# Editing a nanobody against a DUF4339 domain

The target is a DUF4339 domain-containing protein from a Planctomycetaceae bacterium, and the sequence shown may be just one domain of it.

Target sequence: MKGTGMSTDWFFIGRAGFFRRKKAIGPLSETEVLSRIDAGEILPQTLMRSEKKTRDRWVEMKKVGPAFAHFQKLQEEKQGEAT

The binder is a nanobody of 118 residues, starting from this sequence: EVQLVESGGGLVQPGGSLRLSCTASGMISSNNLMGWYRQAPGNQRELAATITSNSGIDYADSVKGRFTISRDKNTVYLQMNSLKPEDTAVYYCHLLDIPPNNDVDEYWGQGTQVTVSS

The two are predicted to dock like this:
Amino acid sequence: MKGTGMSTDWFFIGRAGFFRRKKAIGPLSETEVLSRIDAGEILPQTLMRSEKKTRDRWVEMKKVGPAFAHFQKLQEEKQGEAT
Amino acid sequence: EVQLVESGGGLVQPGGSLRLSCTASGMISSNNLMGWYRQAPGNQRELAATITSNSGIDYADSVKGRFTISRDKNTVYLQMNSLKPEDTAVYYCHLLDIPPNNDVDEYWGQGTQVTVSS
Repeated sequence: MKGTGMSTDWFFIGRAGFFRRKKAIGPLSETEVLSRIDAGEILPQTLMRSEKKTRDRWVEMKKVGPAFAHFQKLQEEKQGEAT
Repeated sequence: EVQLVESGGGLVQPGGSLRLSCTASGMISSNNLMGWYRQAPGNQRELAATITSNSGIDYADSVKGRFTISRDKNTVYLQMNSLKPEDTAVYYCHLLDIPPNNDVDEYWGQGTQVTVSS
């Protein structure tokens, strides 16, 4: 049932809460991951993990194809506006 | 409090090999990530290799096939073969300790210089 990418099992290493402590933030859906990229909370070097997609390995966002493609598109839009 | 103690850097010729080691002192949770980052002068620190507490391994593309990360409990090793001048950097041991409450404790070693030059 969950083999088509509708998983909500993404985590990333980031800062959260009142004291801005480092945390494993999740679980997130793919849509929520994209929103966190838009917000600048997930950057190319941010470690991410998914039981299904990365087989519980912690990998940098730049190695997560759909996430990095989204990030690159966002950066291209910013550079286009500055031109 | 966890401390990371690194060793094994040095000067080698291109094509040479080095083995780095790093031991985490103290108590760490059963869910953690150890690995190696490196930083060349003028560059950002970059991830070279990671290994989880259950032996999940990932490598940067630039080192895949030449570097091998391995682990014995709280000691991580990086076997670096076929070294190139581009591998010249300070190598930092890295630990993310991720207990069940998802608070992350992050630790860095002091760094060890690797220089690849004729």

Numbering is sequential along each chain and follows no antibody scheme. The target's site includes strand residues Phe11, Ile13, Arg21 to Ala24 and Leu47, a loop from Arg55 to Glu60, and Lys63 in a helix. It mixes hydrophobic side chains with many positive charges.

All structures and binding outcomes here come from computation, and none is measured. Each candidate is made from, and compared with, the best design so far, called the parent sequence.

## 1. D58N and Y59L

What happens when CDR2 takes D58N and Y59L together? Predicted affinity is lower. The binder's Asp58 forms a salt bridge with the target's Lys63, which neutral Asn cannot keep, though it still rests against Val59. Leu at binder position 59 also loses the backbone hydrogen bond to Lys63. The binder's Asp61 picks up that lysine, apparently without making up the loss.

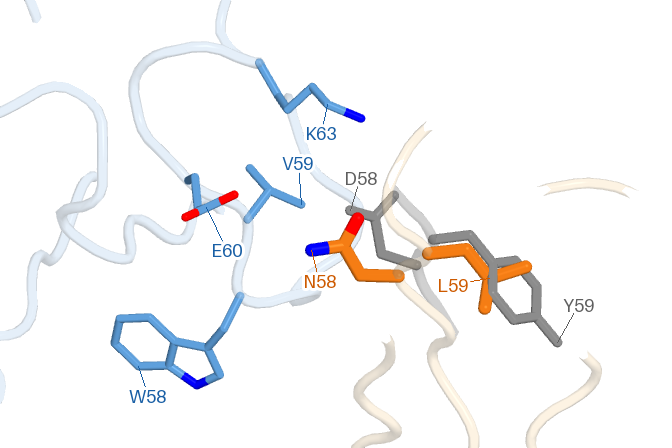
D58N and Y59L near the target's Trp58, Val59, Glu60 and Lys63, with old side chains gray, new ones orange and target residues blue. Only one of the repeated predictions is pictured each time, with dashes for its possible hydrogen bonds; the discussion ignores those that don't recur across predictions.

## 2. Y59P

How does Y59P fare alone in CDR2? It lowers predicted affinity. The binder's Pro59 keeps the backbone hydrogen bond to the target's Lys63, and the binder's Asp61 gains a salt bridge to the same lysine. These contacts do not explain the drop.

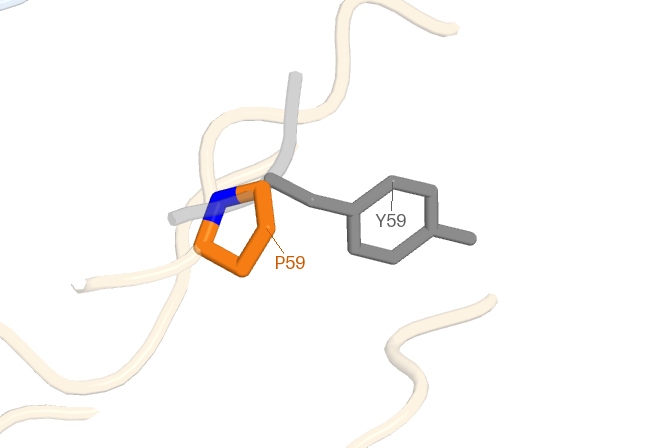
Y59P, with no target residue close enough to be drawn.

## 3. L96I and V104F

What do L96I and V104F do in CDR3? Predicted affinity is far lower, and the binder cannot be placed reliably. In the parent sequence, Leu96 lies against the target's Ile13, while Val104 nestles along the target's Lys22 to Ala24 and pairs backbones with Lys22. Branching nearer the backbone at 96, or a bulky ring at 104, may spoil this fit.

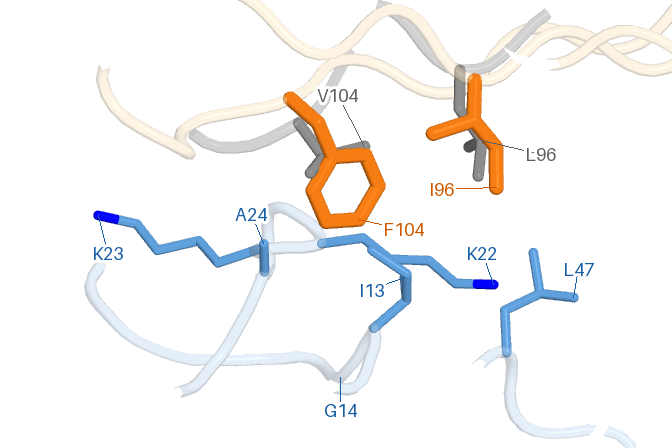
V104F and L96I near the target's Ile13, Lys22, Lys23, Ala24 and Leu47.

## 4. L33I and N102H

What follows from L33I in CDR1 and N102H in CDR3? The candidate has far lower predicted affinity and no dependable binding arrangement. The binder's Leu33 normally touches the target's Trp58, and its Asn102 sits against the target's Ala24, hydrogen bonded backbone to backbone. Either change of shape could be responsible.

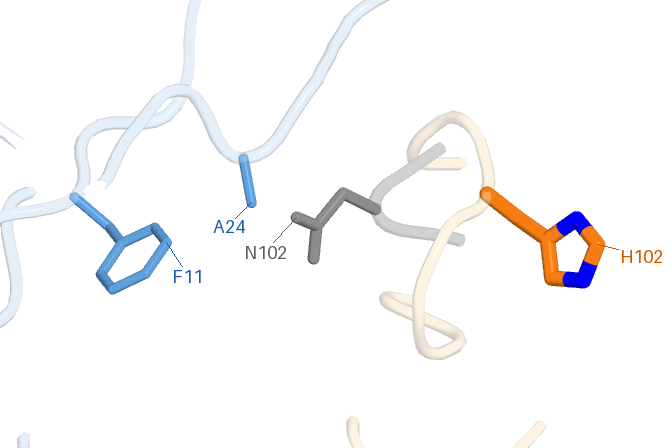
N102H near the target's Phe11 and Ala24.

## 5. D58G and N102W

Where does D58G in CDR2 lead when paired with N102W in CDR3? Predicted affinity falls a long way, leaving the binder's position uncertain. Glycine removes the side chain that reaches the target's Val59 and Lys63. Tryptophan may be too large for the spot beside the target's Ala24, but the two effects cannot be separated.

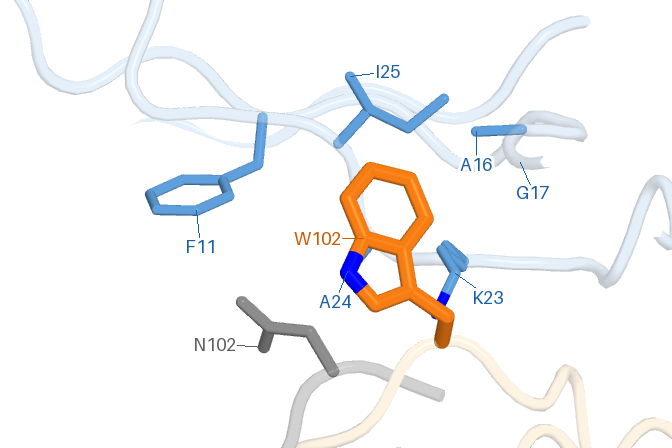
N102W, laid onto the parent sequence's pose, near the target's Phe11, Lys23, Ala24 and Ile25.

## 6. L96R and N102L

How does CDR3 respond to L96R and N102L? Predicted affinity is much lower, with no trustworthy model of the complex. Arg at binder position 96 would bring a charge to the target's hydrophobic Ile13. Leu at 102 is about the size of Asn but lacks its polar amide, which might help shape the loop beside the target's Ala24.

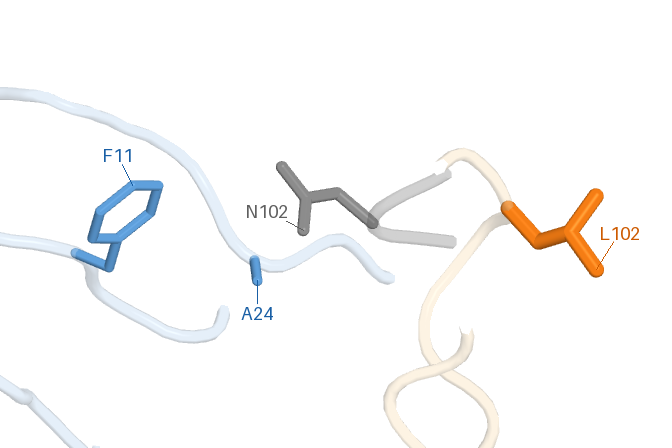
N102L, laid onto the parent sequence's pose, near the target's Phe11 and Ala24.

## 7. I98W and D103W

What comes of two tryptophans in CDR3, I98W and D103W? Predicted affinity is lower. The binder's Trp98 meets the target's Trp58, as Ile did. Its Trp103 leans on the target's Arg21 and Lys23 but gives up Asp's salt bridge to Lys23, and the binder's Asn102 shifts its packing from Ala24 to Lys23. Losing an acid beside this basic strand is a plausible cost.

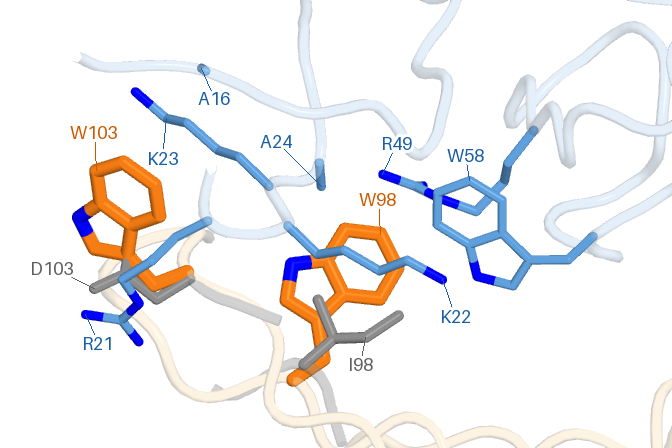
D103W and I98W near the target's Arg21 to Ala24, Arg49 and Trp58.

## 8. G56R

What does the single CDR2 edit G56R do? Predicted affinity is higher, and this candidate becomes the parent sequence. The binder's Gly56 only grazes the target's Arg57, whereas Arg56 lies against both Asp56 and Arg57 of the target loop. No salt bridge appears, so the gain probably comes from added contact surface. It comes even though the binder's Asn102 loses its packing against the target's Ala24.

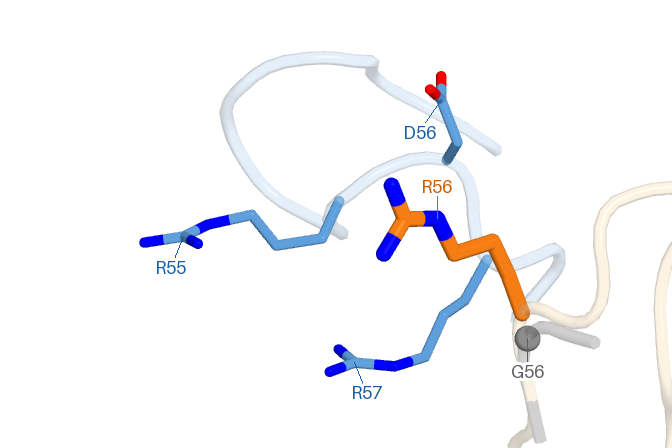
G56R near the target's Arg55, Asp56 and Arg57.

## 9. T50N and Y59P

What is the effect of combining T50N with Y59P in CDR2? Predicted affinity rises, and both edits are carried forward. The binder's Thr50 hardly reaches the target's Trp58, but Asn50 hydrogen bonds to its backbone. Pro59 retains the backbone bond to the target's Lys63. Since Y59P alone lowers predicted affinity in an earlier parent sequence, Asn50 is the likelier contributor, though it is not tested alone.

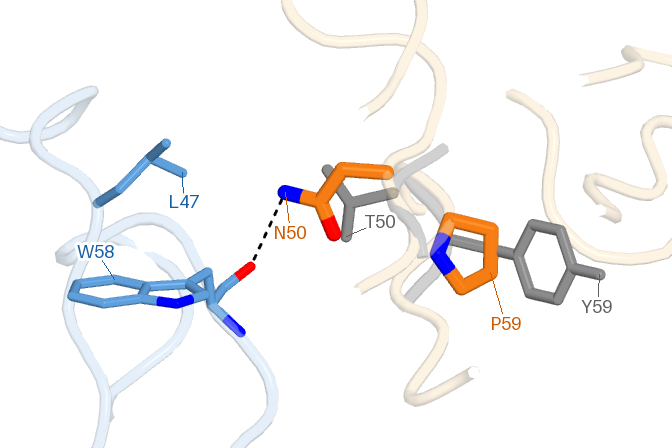
T50N and Y59P, with the target's Leu47 and Trp58.

## 10. I98F and P99Y

How do I98F and P99Y fare in CDR3? The pair gives higher predicted affinity and joins the parent sequence. Where the binder's Ile98 touches the target's Trp58, Phe98 also reaches Ile13 and Ala24, so a flat, nonpolar ring seems to suit this hydrophobic patch. The binder's Tyr99 merely brushes the target's Arg21, where Pro has no steady contact. The contacts point to Phe98, although removing a proline could also change the loop.

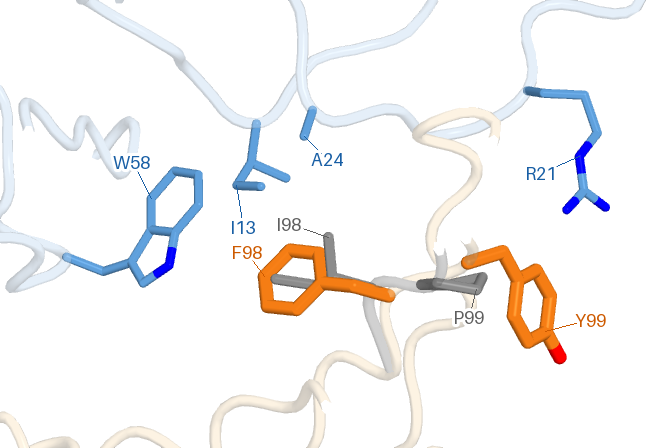
I98F and P99Y near the target's Ile13, Arg21, Ala24 and Trp58.

## 11. R56I and P59Y

What happens with R56I and the reversal P59Y in CDR2? Predicted affinity is about the same, so the parent sequence stays. The binder's Ile56 covers the target's Asp56 and Arg57 as Arg does, Tyr59 keeps the backbone bond to the target's Lys63, and the binder's Asp58 gains packing against Arg57. This suggests that bulk matters more than charge at 56, though the edits could offset each other.

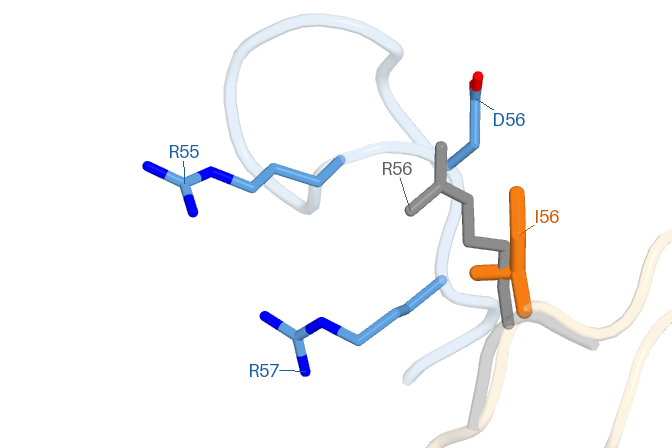
R56I near the target's Arg55, Asp56 and Arg57.

## 12. D58S and L96R

What results from D58S in CDR2 with L96R in CDR3? Predicted affinity drops sharply, and the binder finds no convincing placement. In the parent sequence, Asp58 now forms salt bridges with the target's Arg57 and Lys63, which serine cannot do. Arg96 again puts a charge where Leu meets the target's Ile13. Both edits may contribute.

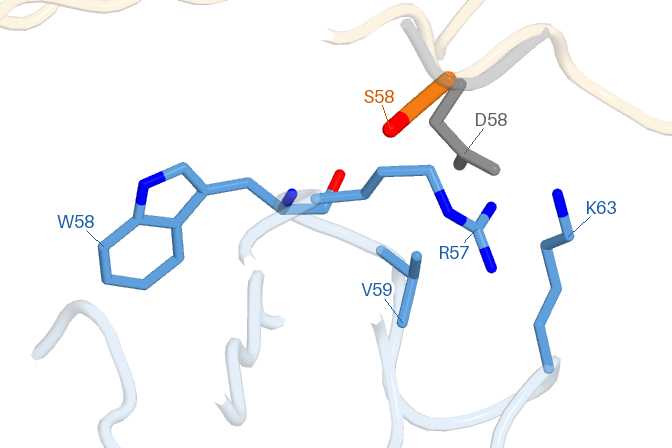
D58S, laid onto the parent sequence's pose, near the target's Arg57, Trp58, Val59 and Lys63.

## 13. N50D and D105R

How about N50D in CDR2 together with D105R in CDR3? Predicted affinity is far lower. The binder's Asp50 loses the hydrogen bond to the target's Trp58 backbone, perhaps because it lacks Asn's donor group. Arg105 gives up Asp's salt bridge with the target's Arg21 and makes no steady contact, as like charges might. Elsewhere, the binder's Arg56 lets go of the target's Asp56, and its Asp58 loses Val59 and Lys63.

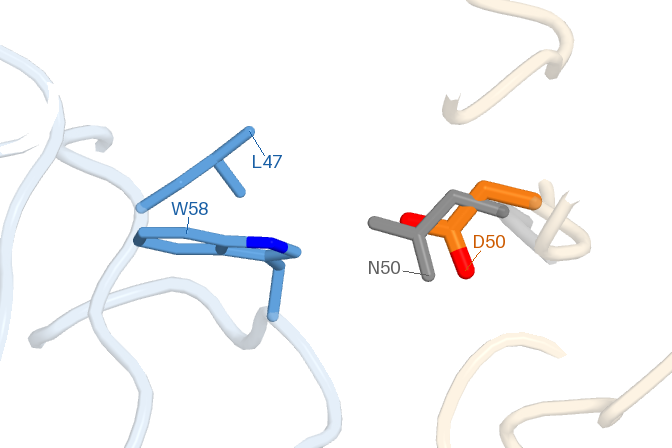
N50D near the target's Leu47 and Trp58.

## 14. L96Y and F98Y

What do two tyrosines, L96Y and F98Y, bring to CDR3? Predicted affinity is lower. The binder's Tyr96 reaches beyond the target's Ile13 to Lys22 and Leu47. Its Tyr98 keeps Phe's contacts and adds a hydrogen bond to the target's Trp58. The added contacts do not account for the outcome, though crowding or the burial of polar hydroxyls might.

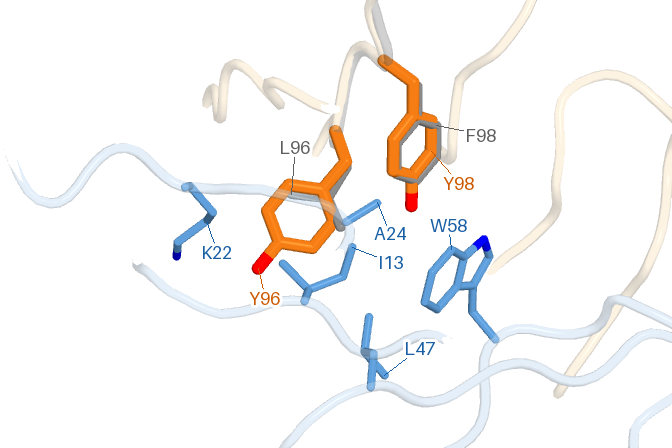
F98Y and L96Y near the target's Ile13, Lys22, Ala24, Leu47 and Trp58.

## 15. L33M

What does L33M alone do in CDR1? This edit lowers predicted affinity. The binder's Met33 rests against the target's Trp58 just as Leu does, so the contacts offer no explanation. A more flexible side chain may simply fit the ring less snugly.

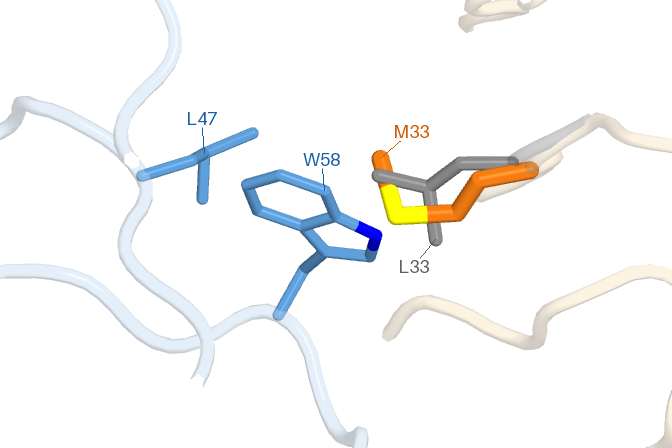
L33M near the target's Leu47 and Trp58.

## 16. Y99R and N101L

How does the CDR3 pair Y99R and N101L compare? Predicted affinity is essentially unchanged, and neither edit is kept. Arg at binder position 99 loses Tyr's faint touch on the target's Arg21, while Leu101 skims the target's Lys23 as Asn does. Both positions seem peripheral.

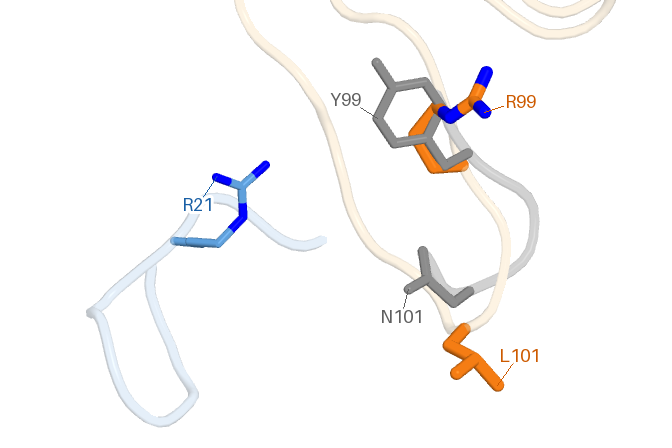
N101L and Y99R, with the target's Arg21.

## What this target wants from a binder

The best design is candidate 10, which carries T50N, G56R, Y59P, I98F and P99Y. Its predicted affinity is far higher than the starting design's, and its interface is modelled with confidence.

Final sequence: EVQLVESGGGLVQPGGSLRLSCTASGMISSNNLMGWYRQAPGNQRELAANITSNSRIDPADSVKGRFTISRDKNTVYLQMNSLKPEDTAVYYCHLLDFYPNNDVDEYWGQGTQVTVSS

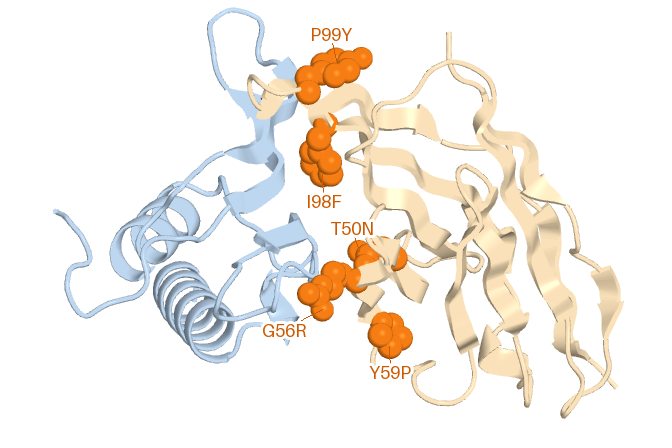
The whole final complex, with the target pale blue, the binder pale orange and the side chains that differ from the start as orange spheres.

The predictions favor nonpolar side chains over the target's Ile13, Ala24 and Trp58, supplied by the binder's Leu33, Leu96 and Phe98. Along the target's loop, they favor Asn at binder position 50 to bond with the Trp58 backbone, and a substantial side chain at 56, such as Arg or possibly Ile. Position 59 reaches the target's Lys63 through its backbone with either Pro or Tyr.

Acids meet the target's positive charges in the final model: the binder's Asp58 pairs with Arg57 and Lys63, Asp103 with Arg21 and Lys23, Asp105 with Arg21, and Glu106 with Lys22. The binder's Asn102 and Val104 pair backbones with the target's strand, while positions 99 and 101 appear tolerant.

The predictions argue against Met at binder position 33. They also disfavor candidates that remove the acid at 58, 103 or 105, put Trp or Tyr at 98, or replace Leu96, Asn102 or Val104, although this evidence comes from paired edits and cannot convict any one of them.